The target is a plasmid stabilization system protein from Frankiaceae.

Target sequence: MARYTIRWVTYAEQQRDTLPSESRHDLEALLNRLINDPRRQGTYDKRTELWRTVFGYGLLTYSIEDRWVTITVLRATWIG

Starting nanobody, numbered sequentially along its chain: QVKLEESGGGLVQAGGSLRLSCAASERNLDDALMAWFRQAPGAEREFVAVIVLLGGRTYYADSVKGRFTISRDNAKVTVYLQMNNLKREDTAVYFCAVRLDWGKMSDEGKYDYWGQGTQVTVSS

Folding the sequences together gives this model.
């Protein structure tokens, strides 16, 4: 079974680093599910060509690169 | 386009309760934010409460936490605001709003659709 590598663009990495501590468990659980089956975890948006999924009060926006077995996180947005 | 229809406002005594409703015209809002804002006379509009339709998580302004509860009807895209232990400072026009793209819940300029508002007046 393929296990995806998660890559964070700089903007998303900064967003991740500012997330509240309460989000950490939900995000870590989501990331573990993403590396095993990224298409099952979210919804594809044709307009942006990106995937979206939730982790508690957060929204993760990502792309899937099957050729390099890589998930690129473009945004990690908190509603708070 | 989403049409929002608020109802349930009125005059209520301090300490009393009131329930506001917001019915949305579209069913395809599954991952939107639906929120209540309020505006008292002479004040800026302020955030009150939000429900994330996907998953049902809720968040409240500090001034209403513990007294107000936002919820939704499982069968419809209808959101409620249960307001308990009402105070004079809760007097305002209450607006239902929808944000299609996730972001900071209190950023009113980013909300895509707004209702016309419903008046809540709390008398002493």

The structures and outcomes below all come from a model that predicts structure, and no binding has been measured.

## Trial 1: D107T

What happens when the binder's CDR3 gives up a negative charge through D107T?

Prediction: The change is harmless, with no real gain. Asp107 has no steady contact with the target, so there is little to lose, though the variant's placement is uncertain. The starting design remains the reference, the best design so far.

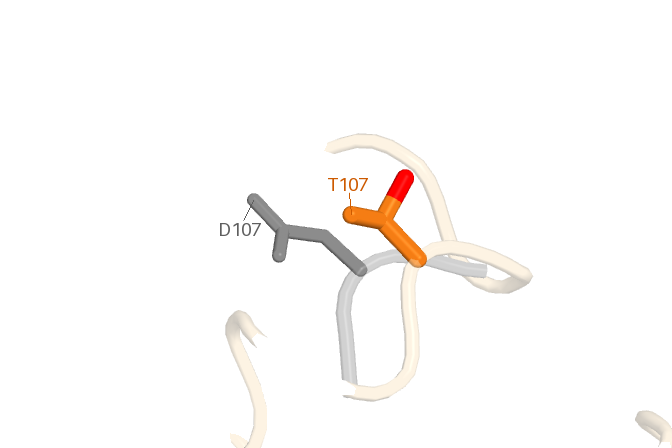
D107T, with no target residue near enough to draw; close-ups show the old side chain in gray, the new in orange and target residues in blue. The close-ups each come from a single predicted structure, whose polar contacts are dashed; only those that persist from model to model count as bonds in the text.

## Trial 2: G103I

Does G103I, which adds a branched side chain to CDR3, suit the target?

Prediction: The calculation disfavors it. The binder's Gly103 just grazes the target's Thr77, Trp78 and Ile79, and with isoleucine the model cannot place the binder reliably. The loop may need glycine's small size or flexibility.

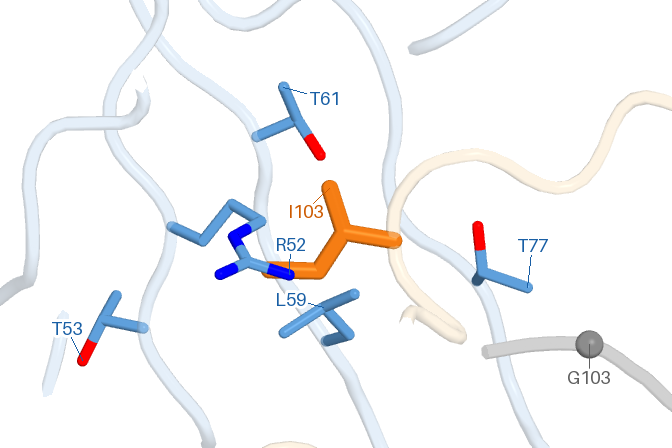
G103I overlaid on the reference pose, with target Arg52, Leu59 and Thr77.

## Trial 3: V52R

How does a long, positive side chain fare in CDR2, with V52R?

Prediction: It is harmful. The binder's Val52 lightly brushes the target's Ile79, and the arginine variant has no dependable binding position. A large, charged group probably fits poorly beside this nonpolar neighbor.

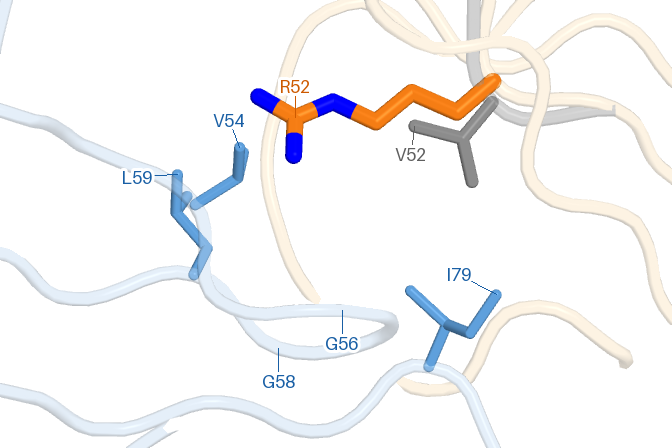
V52R overlaid on the reference pose, with target Val54, Leu59 and Ile79.

## Trial 4: D31E

Does lengthening an acidic CDR1 side chain by one carbon, D31E, matter?

Prediction: It makes little difference. The binder's Asp31 lies against the target's Arg52 and forms a salt bridge with it, a pairing of opposite charges. Glutamate does both too, suggesting some tolerance for length. The reference keeps aspartate.

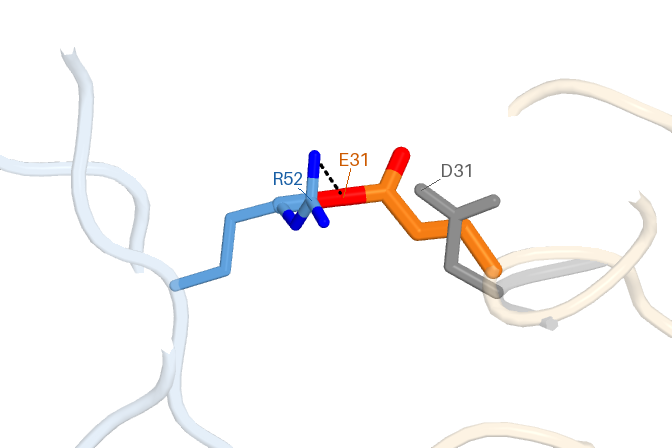
D31E and target Arg52, with the old binder overlaid on the new pose.

## Trial 5: Y59D

What follows from Y59D, which swaps an aromatic ring in CDR2 for a small acid?

Prediction: This change is disfavored. The binder's Tyr59 has no consistent target contact at this stage, yet the aspartate variant cannot be placed with confidence. The contacts do not explain the loss.

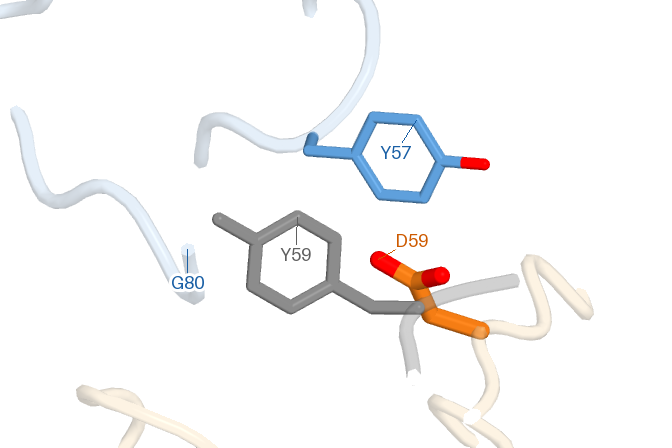
Y59D, with target Tyr57 and Gly80.

## Trial 6: V52W

What if the binder's position 52 stays hydrophobic but grows, with V52W?

Prediction: Tryptophan is harmful. Valine's light touch on the target's Ile79 gives way to an uncertain pose. Since arginine and tryptophan differ in chemistry but are both large, limited room is the likelier explanation.

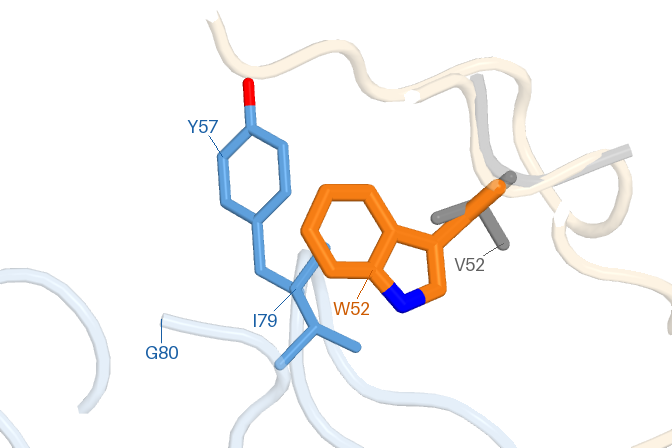
V52W overlaid on the reference pose, with target Tyr57, Ile79 and Gly80.

## Trial 7: R57Q

How does the design respond to R57Q, a shorter, neutral side chain in CDR2?

Prediction: The calculation favors it, and this variant becomes the reference. The binder's Arg57 rests on the target's loop residues Gly56 and Tyr57, whereas Gln57 rests on Val54 in the adjoining strand. The binder's Val52 also gains contact with the target's Leu59. Glutamine may let CDR2 settle better on this hydrophobic patch, and losing a positive charge may suit a site bearing several arginines.

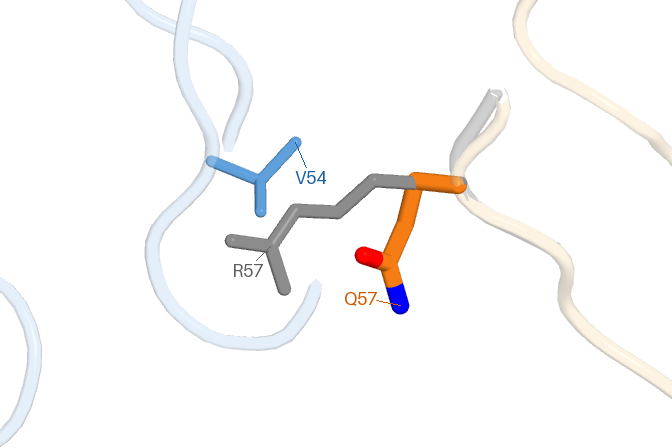
R57Q and target Val54, with the old binder overlaid on the new pose.

## Trial 8: D107T

With Gln57 in place, what does D107T do?

Prediction: This time it is harmful. Neither aspartate nor threonine holds a steady contact with the target, so the contacts offer no explanation. The same change can fare differently once the rest of the binder is altered.

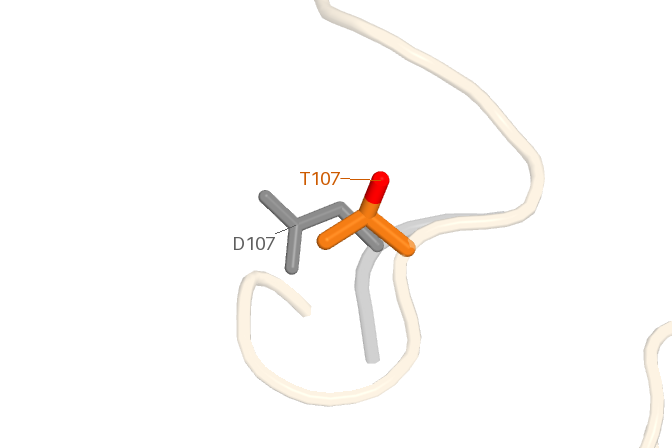
D107T, with no target residue within drawing distance.

## Trial 9: L54E

Is an acid a match for CDR2 position 54, through L54E?

Prediction: The change is strongly disfavored. In this reference, the binder's Leu54 nestles against the target's Thr43 and Arg52. Glutamate might in principle pair with that arginine, but no reliable pose emerges. Leucine's nonpolar contact, perhaps with the arginine's carbon chain, seems more valuable.

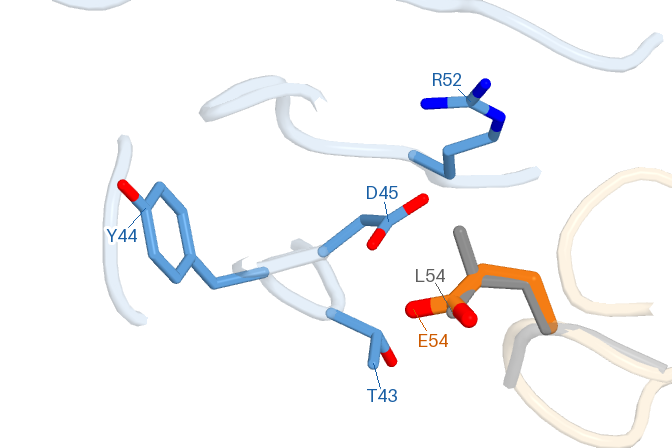
L54E overlaid on the reference pose, with target Thr43, Asp45 and Arg52.

## Trial 10: L54G

What about removing that side chain altogether, with L54G?

Prediction: This is very harmful. Glycine has no side chain to lay against the target's Thr43 and Arg52, and the binder's placement becomes uncertain. No charge is added here, so losing leucine itself appears costly.

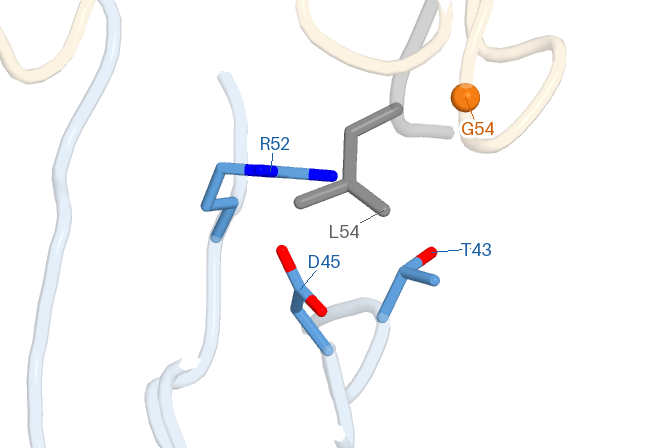
L54G, with target Thr43, Asp45 and Arg52.

## Trial 11: L54S

How does a small polar residue do there, with L54S?

Prediction: The calculation strongly disfavors serine too. Leucine's contacts with the target's Thr43 and Arg52 again give way to an unreliable pose. All three replacements lack its hydrophobic bulk, which is probably what the position needs.

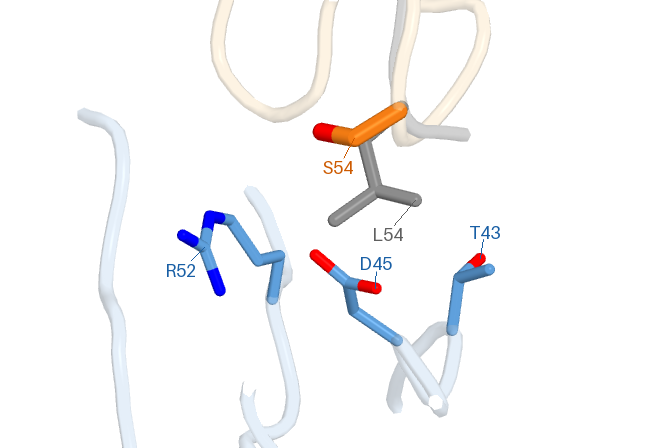
L54S overlaid on the reference pose, with target Thr43, Asp45 and Arg52.

## Trial 12: G55I

What does G55I do by adding a hydrophobic side chain next door in CDR2?

Prediction: It is very helpful, and the variant takes over as the reference, keeping Gln57. The binder's Gly55 only skims the target's Thr43, while Ile55 lies along the strand residues Arg52, Thr53 and Val54. Isoleucine likely covers surface that glycine leaves open, extending the nonpolar patch beside the binder's Leu54.

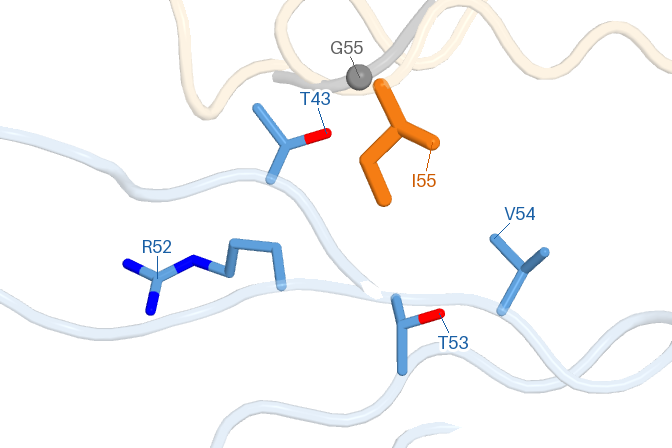
G55I, with target Thr43, Arg52, Thr53 and Val54.

## Trial 13: D31H

Back in CDR1, what comes of trading the acid for histidine, D31H?

Prediction: The trade is very harmful. The binder's Asp31 forms a salt bridge with the target's Arg52, though it also sits near the like-charged Asp45. His31 instead touches and hydrogen-bonds to the target's Arg47. Losing the salt bridge apparently outweighs both the new bond and any relief from repulsion.

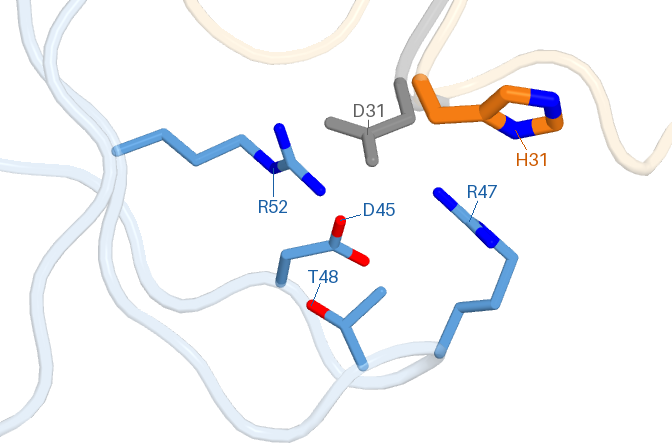
D31H, with target Asp45, Arg47 and Arg52.

## Trial 14: K104R

Does exchanging one positive residue for another in CDR3, K104R, shift the balance?

Prediction: The effect is about neutral, so the reference keeps lysine. The binder's Lys104 grazes the target's last three residues, Trp78, Ile79 and Gly80. Arginine adds a hydrogen bond to the Gly80 backbone, but a bond at a possibly mobile chain end may be worth little.

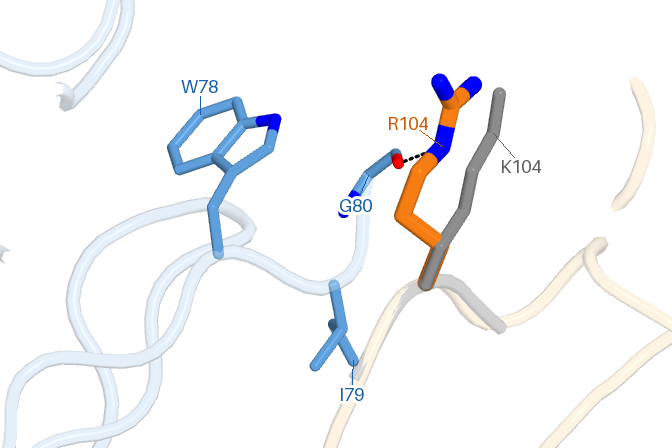
K104R, with target Trp78, Ile79 and Gly80.

## Trial 15: D31Q

How does a neutral amide compare with the CDR1 acid, in D31Q?

Prediction: It is strongly disfavored. The binder's Gln31 touches the target's Arg52 and hydrogen-bonds to both it and Asp45, while the binder's Asn28 gains a hydrogen bond to the target's Arg47. The salt bridge, however, is gone. Glutamate is tolerated earlier, while histidine and glutamine are not tolerated here, pointing to negative charge as the key feature.

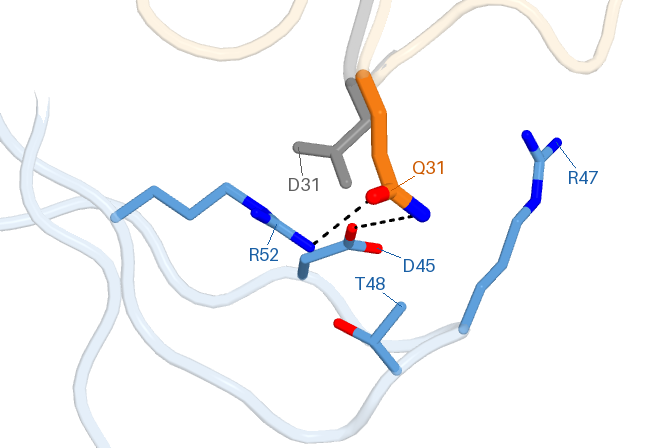
D31Q, with target Asp45, Arg47 and Arg52.

## Trial 16: G103E

What is the effect of putting an acid into CDR3 with G103E?

Prediction: The calculation strongly disfavors it. The binder's Gly103 still sits lightly against the target's Thr77, Trp78 and Ile79, and the glutamate variant has no trustworthy pose. With isoleucine also disfavored earlier, the trouble may be having a sizable side chain at all.

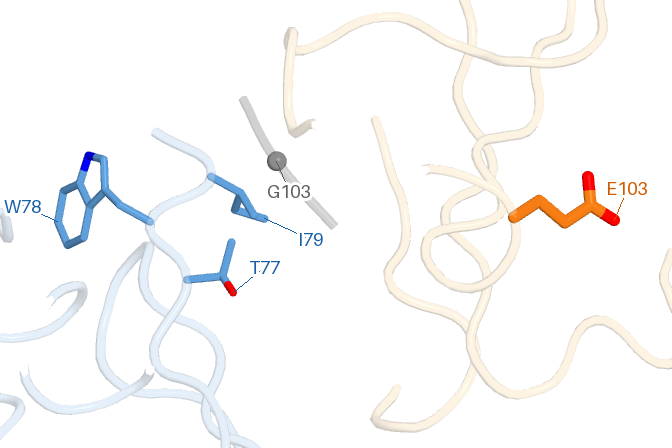
G103E overlaid on the reference pose, with target Thr77, Trp78 and Ile79.

## Trial 17: G103I

Now that the binder carries Gln57 and Ile55, how does G103I fare?

Prediction: It is very harmful. Glycine's light contact with the target's Thr77, Trp78 and Ile79 is again replaced by an uncertain placement. Compare position 55, where the same swap helps: one glycine may mark room to fill, while another permits a close approach or a tight turn.

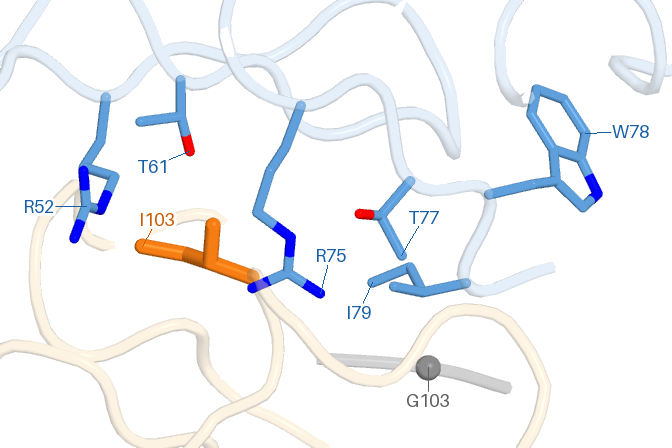
G103I overlaid on the reference pose, with target Arg75, Thr77, Trp78 and Ile79.

## Trial 18: K110E

What happens when K110E reverses a charge late in CDR3?

Prediction: The reversal is strongly favored and joins Gln57 and Ile55 in the new reference. Neither lysine nor glutamate makes steady contact with the target. Elsewhere, the binder's Asp31 gains a salt bridge with the target's Arg75, and the binder's Trp102 gains contact with the target's Leu60. The effect seems indirect: a more negative binder may suit this arginine-rich site, or CDR3 may settle differently.

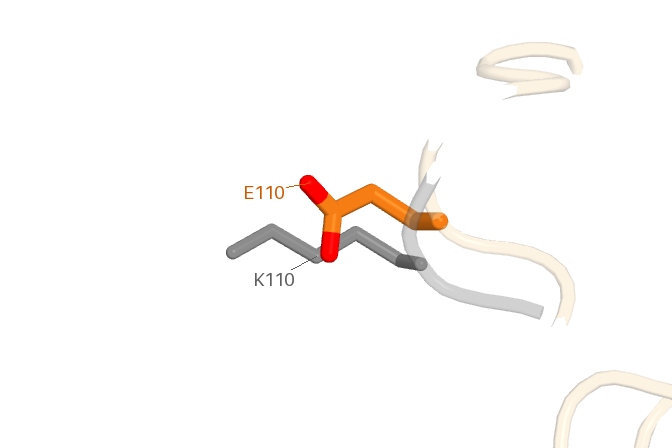
K110E, with no target residue close enough to show.

## Trial 19: W102T

How does the design take W102T, replacing a large CDR3 ring with a small polar group?

Prediction: The change is very harmful. The binder's Trp102 spans the target's Arg52, Leu59, Leu60, Arg75 and Thr77. Threonine reaches only Leu59 and Thr77, hydrogen-bonding to the latter. The binder's Lys104 and Met105 gain contact with the target's Gly80 and Ile79 respectively, while its Tyr59 loses contact with the target's Gly56. The small gains apparently cannot replace the ring's broad coverage.

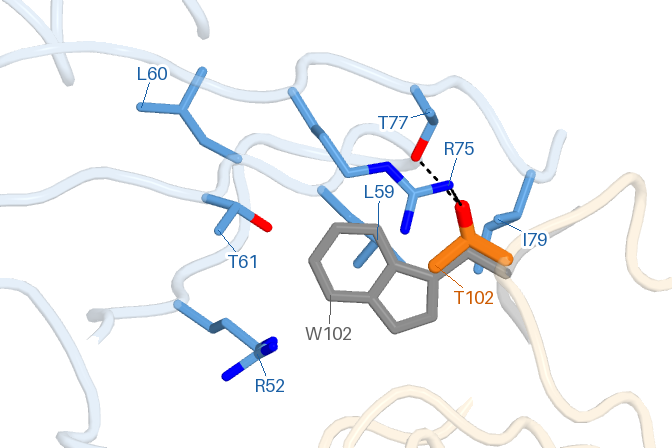
W102T, with target Arg52, Leu59, Leu60, Arg75 and Thr77.

## What the predictions favor

The best design comes from trial 18 and carries G55I, R57Q and K110E. The calculation strongly favors it over the start and is confident in its interface.

Final sequence: QVKLEESGGGLVQAGGSLRLSCAASERNLDDALMAWFRQAPGAEREFVAVIVLLIGQTYYADSVKGRFTISRDNAKVTVYLQMNNLKREDTAVYFCAVRLDWGKMSDEGEYDYWGQGTQVTVSS

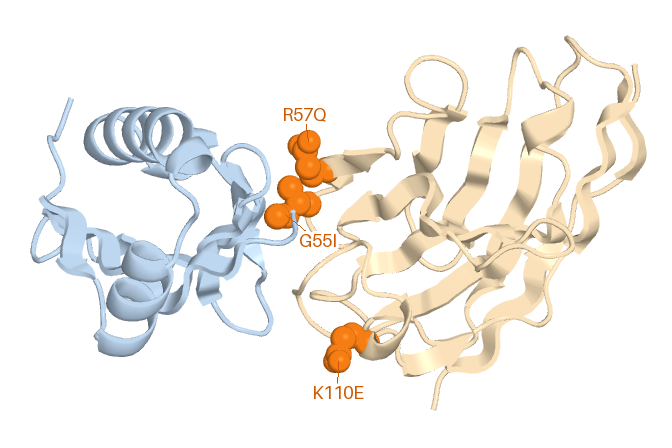
The final complex, with the target in pale blue, the binder in pale orange and the changed side chains as orange spheres.

The predictions favor hydrophobic coverage of the target's strands. The binder's Trp102 lays a broad ring across them, Leu54 and Ile55 cover the region around the target's Arg52, and a compact Val52 meets the target's Leu59. A neutral Gln57 suits the target's Val54. The binder's Tyr59 and Met105 hold the target's loops, touching its Tyr57 and hydrogen-bonding to the backbones of Gly56 and Ile79 respectively.

They also favor acids facing the target's arginines. The binder's Asp31 pairs with Arg52 and Arg75, and its Asp30 and Asp101, neither varied here, pair with Arg47 and Arg75 respectively. Glutamate at binder position 110 helps without a steady contact of its own.

In the binder, the calculation argues against neutralizing position 31, enlarging Val52 or Gly103, and giving Leu54, Tyr59 or Trp102 a small or acidic replacement of the kinds tried. Asp107 is also best kept. Extra hydrogen bonds are not predicted to make up for a lost salt bridge or lost hydrophobic coverage.